Biochemist: The target is a RelE/ParE-family toxin from an unclassified Candidatus Omnitrophota bacterium, possibly just one domain of it. The binder is an antibody Fv, VH plus VL, numbered sequentially along each chain as shown.
Target sequence: MSYDIRYPTPRLKKYFDEFLQKSILHKNQRKKIVDEVDALRSTPRPFHKKGFTEIKPPMPASYHLAEYRLRIGDYRVLYNVDDKQKIVWILDIRIRAEKTYK
Starting design: VH: EVQLVESGGGLVKPGGSLRLSCAASGFTLSSSLMNWVRQAPGKGLEWVGRINSARYGFPTDYAAPVKGRFTISRDDSKNTLYLQMNSLKSEDTAVYYCTTVGMSDDETTLLSYWGQGTLVTVSS VL: QSVLTQPPSVSGAPGQRVTISCTGSSSILGRPFFGYWYQQLPGTAPKLIIYGSNNRASGVPDRFSASKSGPSASLAITGLQAEDEADYYCQSYFSFNGVSTVFGTGTKVTVL

Predicted starting complex, target first:
Amino acid sequence: MSYDIRYPTPRLKKYFDEFLQKSILHKNQRKKIVDEVDALRSTPRPFHKKGFTEIKPPMPASYHLAEYRLRIGDYRVLYNVDDKQKIVWILDIRIRAEKTYK
Amino acid sequence: EVQLVESGGGLVKPGGSLRLSCAASGFTLSSSLMNWVRQAPGKGLEWVGRINSARYGFPTDYAAPVKGRFTISRDDSKNTLYLQMNSLKSEDTAVYYCTTVGMSDDETTLLSYWGQGTLVTVSS
Amino acid sequence: QSVLTQPPSVSGAPGQRVTISCTGSSSILGRPFFGYWYQQLPGTAPKLIIYGSNNRASGVPDRFSASKSGPSASLAITGLQAEDEADYYCQSYFSFNGVSTVFGTGTKVTVL
Repeated sequence: MSYDIRYPTPRLKKYFDEFLQKSILHKNQRKKIVDEVDALRSTPRPFHKKGFTEIKPPMPASYHLAEYRLRIGDYRVLYNVDDKQKIVWILDIRIRAEKTYK
Repeated sequence: EVQLVESGGGLVKPGGSLRLSCAASGFTLSSSLMNWVRQAPGKGLEWVGRINSARYGFPTDYAAPVKGRFTISRDDSKNTLYLQMNSLKSEDTAVYYCTTVGMSDDETTLLSYWGQGTLVTVSS
Repeated sequence: QSVLTQPPSVSGAPGQRVTISCTGSSSILGRPFFGYWYQQLPGTAPKLIIYGSNNRASGVPDRFSASKSGPSASLAITGLQAEDEADYYCQSYFSFNGVSTVFGTGTKVTVL
């Protein structure tokens, strides 16, 4: 059974979709991020992946504390996993982890 | 040391307006999700609303009882959060808190910040 | 309407264990946005004590812990002390279609 990809609010999803289209200029890079996020449906904790980190202690993200980070090139996806309901919650997609999310 | 300080509370008649301020010192508001939470005398905590950072376009969300009457804004250049309250009702009588969370500089510790609160009394 | 229900009060003698339940729908309790607990001492602002299911905030003693079981979450205080007498709230940052934060109804802990 695969996990569902969800966003905390429709407005946040809209901002992420616009971020991917407008702020990430290279089509292949956008596709890689989309594909890696989609892969979380089957593997929500890709612990063998070099860019995967379990964040301890959890850190502030858009609306909640993020427990997981997936690095994709210069970008980072912050997310949480609800195993009971089989949901991956995408909390943020950001560039240069140090700039504004501390 | 980090502080959040609310101000602007007071006595107001039903139908009136007040503007609350929350001044931050010891940390920078600009990256933070900021919340307003209220507590009526002798009652529990009630979330009022929030405003997220410029990164996400300053999105706001409001609890149903205040939606359309309250407006949250922020001025990151003044490190200050605002709550504009219009069409006030007796059930809006409460202590109003601003609050947020952050991380220590080394990202090892969650830090939770609450102001002292400011009392709003809505009475004829 | 999402509600997190807590008992209005619990009590214990010094040194005892008390637990505070927080009950909502299983969709709320199973979410990663759930698991925040606040302590409010009389006349003061709330203080975060537990976050992200069972992480203690800075300076919170080991005698505070939290857990989840089915449709309920609970805060446990062991070795109850007089200074633990306060109000306690659970919280969920619950974001369905614009619905946001929900606090529990609150529990007064009395030390006998």
How does this design sit?

Structural biologist: First, a caution: every structure and every outcome we discuss is computed, not measured, so real binding remains unknown. In the model, VH L33 and R50 lie against target Y63, while N52 hydrogen-bonds to the backbone of target S62. VH R55 forms a salt bridge with target D92, and Y56 contacts L12, S62 and D92. VH V101, M103 and L110 cover target P60. On the other chain, VL F33, Y36 and Y93 gather around target H64, F96 rests on W89, P32 meets D82, and Y51 lies against P57 and L65.

Biochemist: Start with VH Y56→I, in CDR-H2. How does that variant fare?

Structural biologist: It comes out behind the starting design in the prediction, so the start remains the incumbent. Y56 touches target L12, S62 and D92 and hydrogen-bonds to D92. The model finds no placement for I56 that it can trust, so its new contacts can't be read. Isoleucine is greasy but has neither an aromatic ring nor a polar group, which may be why it suits this mixed patch less well.

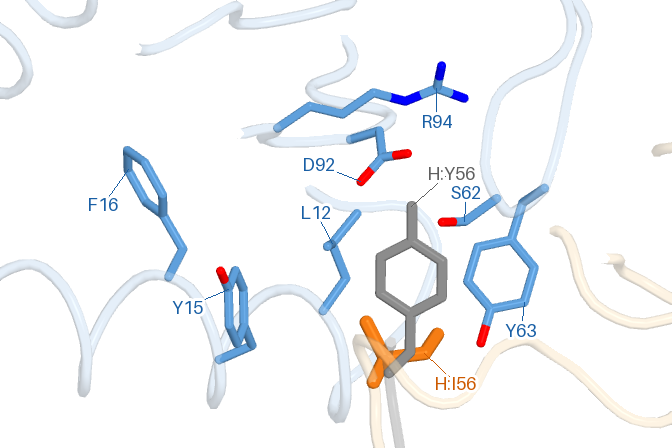
Close-up of VH Y56→I, with the old side chain gray, the new one orange and target residues including L12, S62 and D92 blue. Dashes in these pictures mark polar contacts in a single prediction; the text follows the consensus of the predictions, so the two can differ.

Biochemist: Next, two VL swaps together: P32→T in CDR-L1 and Y51→Q in the framework.

Structural biologist: Predicted affinity decreases sharply, and the incumbent stays. P32 rests on target D82, and Y51 on P57 and L65. Neither replacement has a reliable modelled position. Glutamine gives up an aromatic ring beside a proline and a leucine, a plausible cost, but the pair doesn't show which swap is responsible.

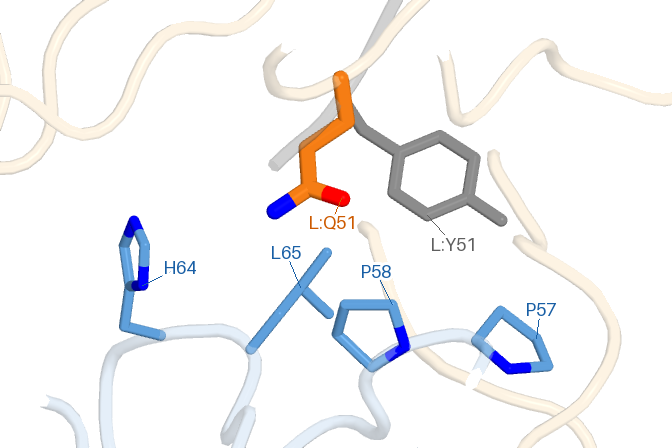
Close-up of VL Y51→Q, the variant laid onto the earlier design's pose, near target P57, P58, H64 and L65.

Biochemist: And VH V101→P in CDR-H3 with VL Y36→R in CDR-L1?

Structural biologist: Another large predicted loss; nothing is carried forward. V101 lies against target P60, while Y36 touches H64 and L65 and hydrogen-bonds to H64. The variant's pose is too uncertain to interpret. A charged arginine seems a poor partner for greasy L65, though the proline swap could also contribute.

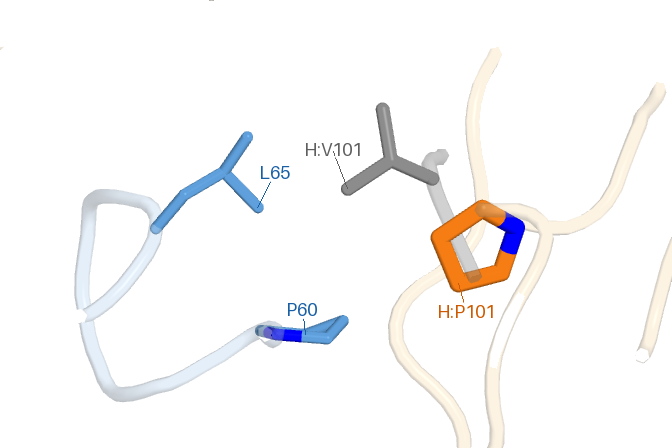
Close-up of VH V101→P, with target P60 and L65.

Biochemist: Now a single swap in CDR-L2, VL N55→Y.

Structural biologist: This variant comes out ahead in the prediction and becomes the incumbent, carrying Y55 forward. N55 only grazes target P58, whereas Y55 lies against both P57 and P58, and neighboring VL Y51 also reaches P58. An aromatic ring probably suits these prolines better than a small polar amide does.

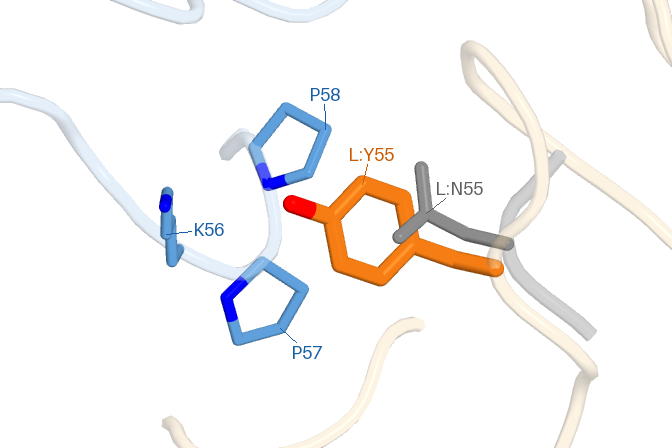
Close-up of VL N55→Y, with target K56, P57 and P58.

Biochemist: Take VH G57→N in CDR-H2 together with VL F34→V in CDR-L1.

Structural biologist: The prediction is essentially level, so the incumbent is unchanged. Position 57 of VH has no lasting contact with the target before or after. F34 brushes target H64, and V34 loses even that. With so little contact at stake, a flat result is unsurprising.

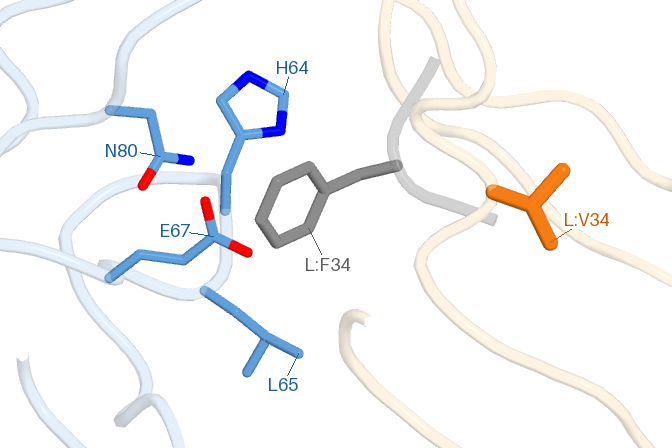
Close-up of VL F34→V, with target H64, L65, E67 and N80.

Biochemist: What about VH T108→M in CDR-H3 and VL G30→S in CDR-L1?

Structural biologist: No meaningful predicted change here either; the incumbent holds. VH residue 108 skims target P57 with either side chain. VL G30 lightly meets target Q85, and S30 lightly meets D82 instead. VL P32 also gains contact with N80, but both swapped positions seem peripheral.

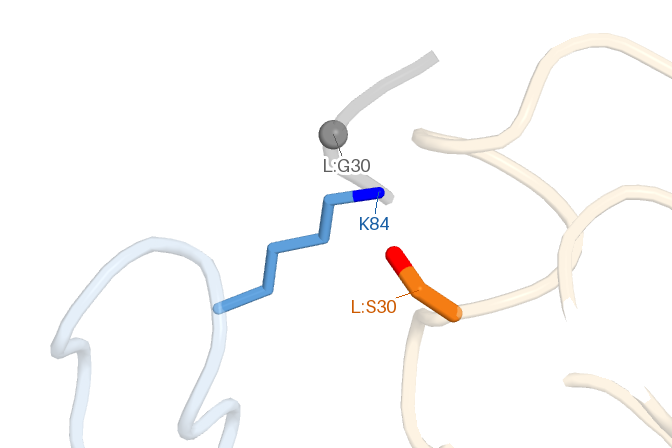
Close-up of VL G30→S, the old binder laid onto the new pose, with target K84.

Biochemist: Back to VH Y56 in CDR-H2, this time Y56→H.

Structural biologist: Predicted affinity stays about the same, and Y56 is kept. In the incumbent, Y56 touches target L12, Y15, S62 and D92 and hydrogen-bonds to D92. H56 keeps Y15 and hydrogen-bonds to S62 instead. The pose shifts: VH R55 gains a hydrogen bond to Y15, while N52 loses its bond to the S62 backbone. Histidine is both aromatic and polar, which may be why it is tolerated.

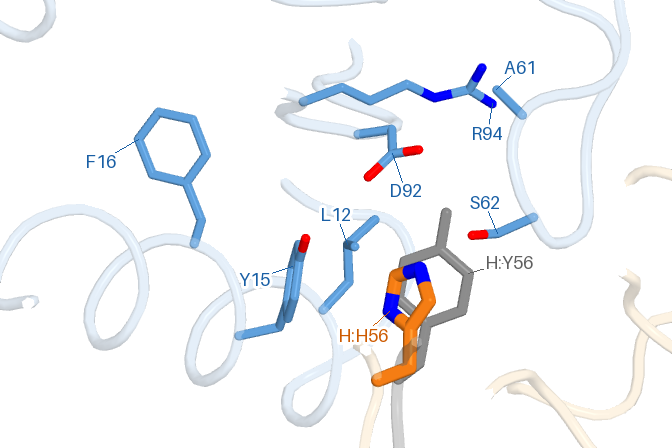
Close-up of VH Y56→H, with target residues including L12, Y15, S62 and D92.

Biochemist: Then VH R55→K in CDR-H2 paired with VL G52→I in CDR-L2.

Structural biologist: The pair comes out behind in the prediction, leaving the incumbent in place. R55 bridges target D92 and E98 and hydrogen-bonds to the backbone of I93; K55 keeps only the D92 salt bridge. Meanwhile, I52 gains contact with P58, L65 and E67. Lysine matches arginine's charge but has fewer hydrogen-bonding groups, a possible reason for the loss, although the two swaps aren't separated.

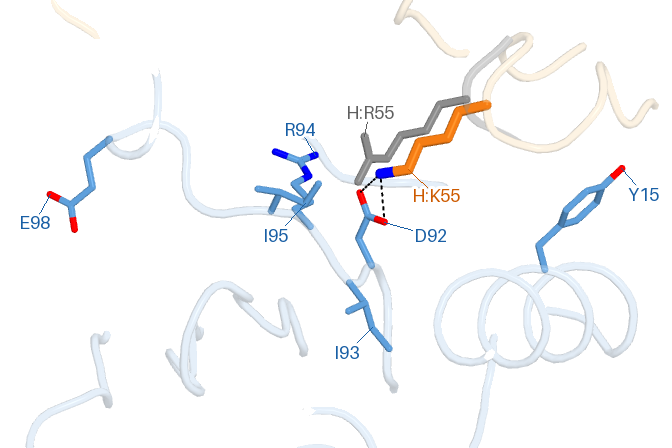
Close-up of VH R55→K, with target Y15, D92, I93, R94, I95 and E98.

Biochemist: VH N52→Y in CDR-H2, with VL F34→Y in CDR-L1?

Structural biologist: A large predicted loss, so neither swap is kept. N52 hydrogen-bonds to the backbone of target S62, and F34 merely brushes H64. The model can't place either tyrosine dependably. Tyrosine is much bulkier than asparagine and may not fit at position 52, but F34→Y could share the blame.

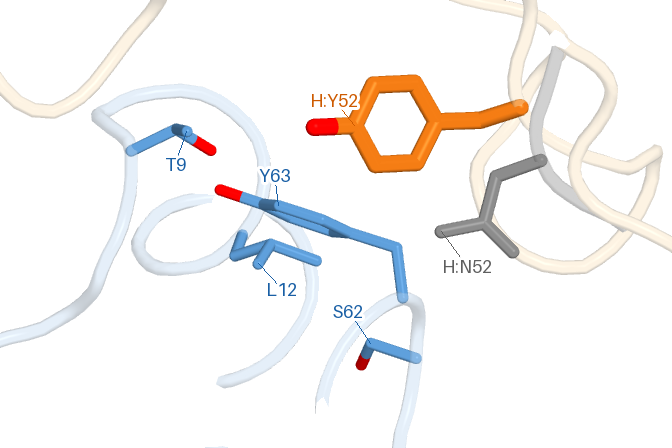
Close-up of VH N52→Y, with target T9, L12, S62 and Y63.

Biochemist: Consider two CDR-L1 swaps in VL, P32→D and Y36→F.

Structural biologist: Together they leave predicted affinity roughly where it was, and the incumbent stands. P32 rests on target D82 and W89, while D32 only skims H64. At position 36, both tyrosine and phenylalanine lie against L65, so the ring appears to matter more there than the hydroxyl. VL F94 also gains contact with H64, while Y51 loses P58.

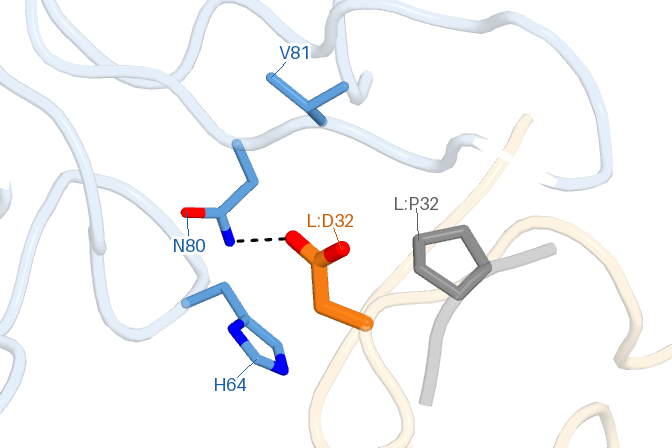
Close-up of VL P32→D, the old binder laid onto the new pose, with target H64, N80 and V81.

Biochemist: Next come VL Y55→W in CDR-L2 and F96→G in CDR-L3.

Structural biologist: Predicted affinity increases, and both swaps enter the new incumbent. W55 keeps Y55's contacts with target P57 and P58 and adds K56. F96 rests on W89, which G96 hardly reaches. The larger aromatic surface at 55 offers a plausible reason for the gain; the contacts offer none for glycine, and the pair can't be split.

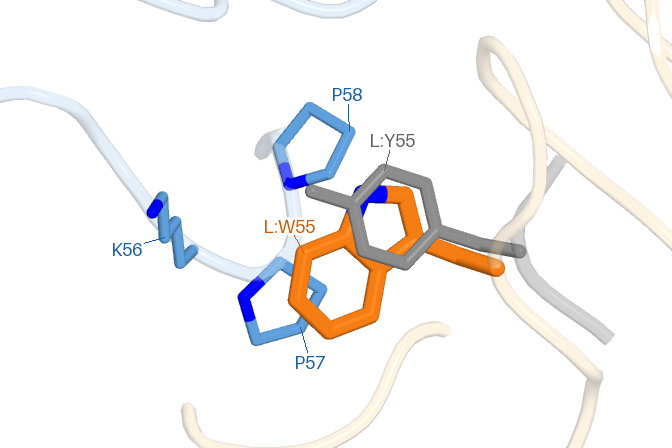
Close-up of VL Y55→W, with target K56, P57 and P58.

Biochemist: VL again: R31→S in CDR-L1 and Y93→N in CDR-L3.

Structural biologist: This pair also comes out ahead in the prediction, so S31 and N93 are carried forward. R31's contact with target Q85 gives way to a light touch on D82. Y93 lies against H64, while N93 hydrogen-bonds to it. Elsewhere, VH N52 gains Y63, but V101 loses P60 and M103 loses M59. With contacts both gained and lost, the improvement isn't clearly explained.

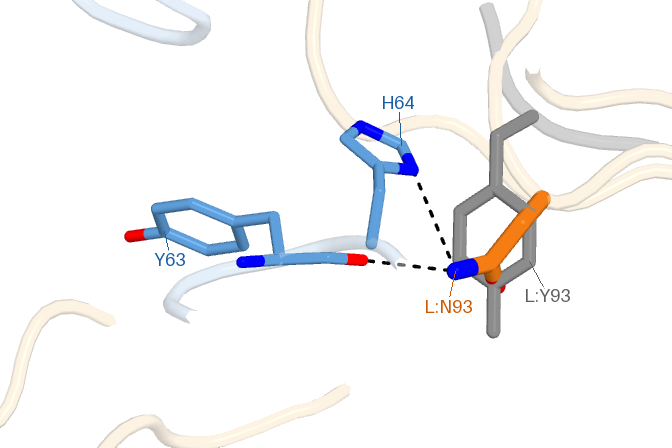
Close-up of VL Y93→N, with target Y63 and H64.

Biochemist: How about VL F34→L in CDR-L1 with S53→K in CDR-L2?

Structural biologist: There is a predicted gain, and this variant becomes the incumbent with both swaps. Neither original residue holds a lasting target contact. L34 now lies against target P58, L65 and E67, and K53 forms a salt bridge with E67. Opposite charges make that bridge a sensible partial explanation, but the swaps arrive together and the rest of the interface moves too. VH D61 gains a salt bridge with R11, while R55 loses its bridge to D92.

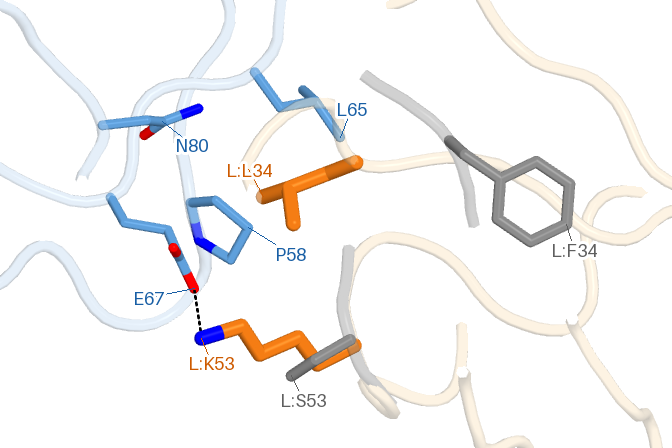
Close-up of VL F34→L and S53→K, the old binder laid onto the new pose, with target P58, L65, E67 and N80.

Biochemist: Two more in CDR-L1 of VL: F33→L and Y36→R.

Structural biologist: Predicted affinity decreases, so the incumbent is retained. F33 rests on target P8, H64 and W89, whereas L33 touches only N80. Y36 lies against L65, which R36 just grazes, and VL L34 loses P58 and E67. Arginine's charge again looks ill-suited to L65, though F33→L may add to the loss.

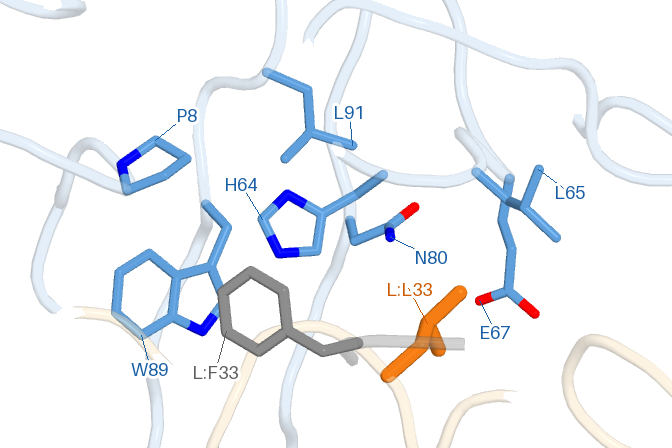
Close-up of VL F33→L, with target residues including P8, H64, N80 and W89.

Biochemist: In CDR-L3, VL F94→D together with V99→P?

Structural biologist: The variant is on a par with the incumbent in the prediction and doesn't replace it. F94 lies against target P8 and H64, while D94 hydrogen-bonds to H64 through its own backbone. V99 grazes T9, and P99 rests on R11. VL P32 loses N80 and D82, so gains and losses may roughly cancel.

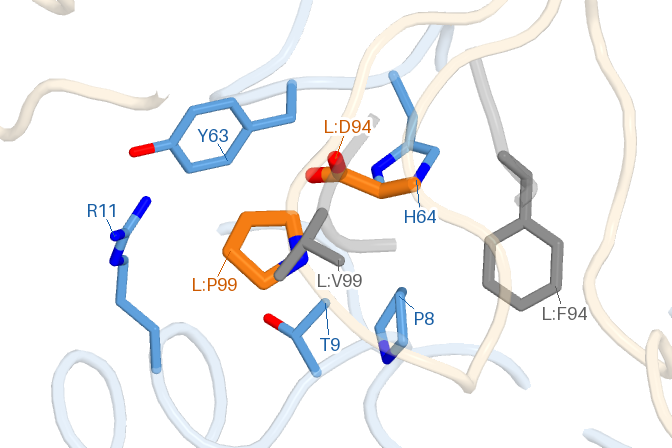
Close-up of VL F94→D and V99→P, with target P8, T9, R11, Y63 and H64.

Biochemist: Then VH E107→G in CDR-H3, with VL V99→P once more.

Structural biologist: Predicted affinity barely moves, and the incumbent remains. E107 has no lasting target contact, and G107 only skims P57. V99's slight touch on T9 disappears with P99. VH V101 loses P60, yet the swapped positions themselves contribute little contact either way.

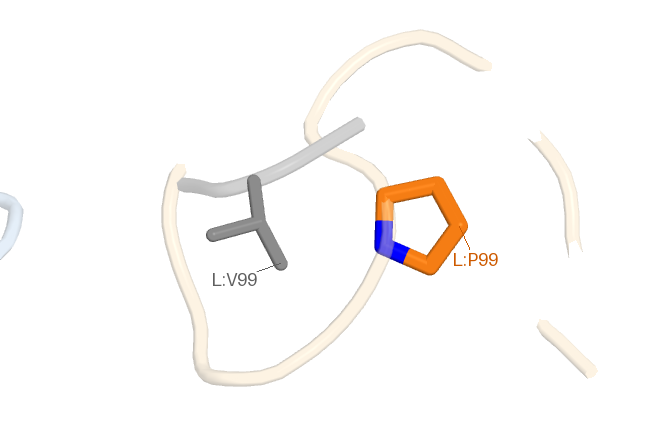
Close-up of VL V99→P, with no target residue close enough to be drawn.

Biochemist: And VH Y56→F in CDR-H2 with VL F33→L in CDR-L1?

Structural biologist: The two designs are predicted to be about equal, so Y56 and F33 stay. F56 keeps target Y15 and S62 and adds L12, but loses D92 and the hydrogen bond to it. L33 has no lasting contact, unlike F33, which meets P8, H64 and W89. VH R55 regains its salt bridge with D92, which may help compensate.

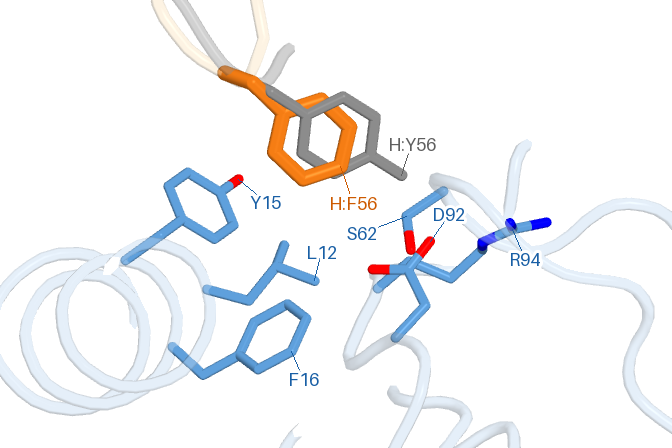
Close-up of VH Y56→F, with target residues including L12, Y15, S62 and D92.

Biochemist: Which design is best overall?

Structural biologist: The one that brings in VL L34 and K53, on top of S31, N93, W55 and G96. It shows a large predicted gain over the start.
Final design: VH: EVQLVESGGGLVKPGGSLRLSCAASGFTLSSSLMNWVRQAPGKGLEWVGRINSARYGFPTDYAAPVKGRFTISRDDSKNTLYLQMNSLKSEDTAVYYCTTVGMSDDETTLLSYWGQGTLVTVSS VL: QSVLTQPPSVSGAPGQRVTISCTGSSSILGSPFLGYWYQQLPGTAPKLIIYGKNWRASGVPDRFSASKSGPSASLAITGLQAEDEADYYCQSNFSGNGVSTVFGTGTKVTVL

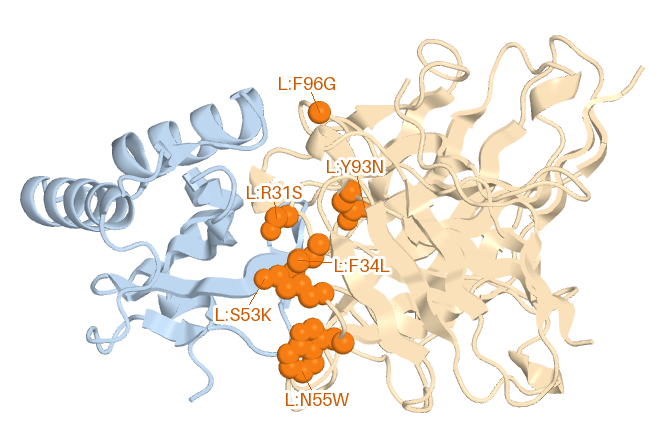
The whole final complex, with the target pale blue, the binder pale orange and the side chains that differ from the start as orange spheres.

Biochemist: So what does this target want from a binder?

Structural biologist: The predictions most clearly favor a broad aromatic at VL 55, against target K56, P57 and P58: tyrosine gains by itself, and tryptophan gains alongside F96→G. They also favor lysine at VL 53, facing E67, and leucine at VL 34, though only as a pair. Asparagine at VL 93 comes out well alongside R31→S.

At VL 36, a neutral aromatic suits L65; arginine appears in two losing pairs and is best avoided. VL Y51 is worth keeping beside P57, P58 and L65, since glutamine there belongs to a badly losing pair. At VH 56, an aromatic ring looks useful: histidine holds level, as does phenylalanine in a pair, while isoleucine loses.

Keeping VH N52 near S62 and Y63, and VH R55 near D92 and E98, is the cautious choice, because their replacements occur only in losing pairs. VH 57, 107 and 108 and VL 30 and 99 look permissive and offer little leverage. All of this is what the model favors; only experiments can show whether any of these designs binds.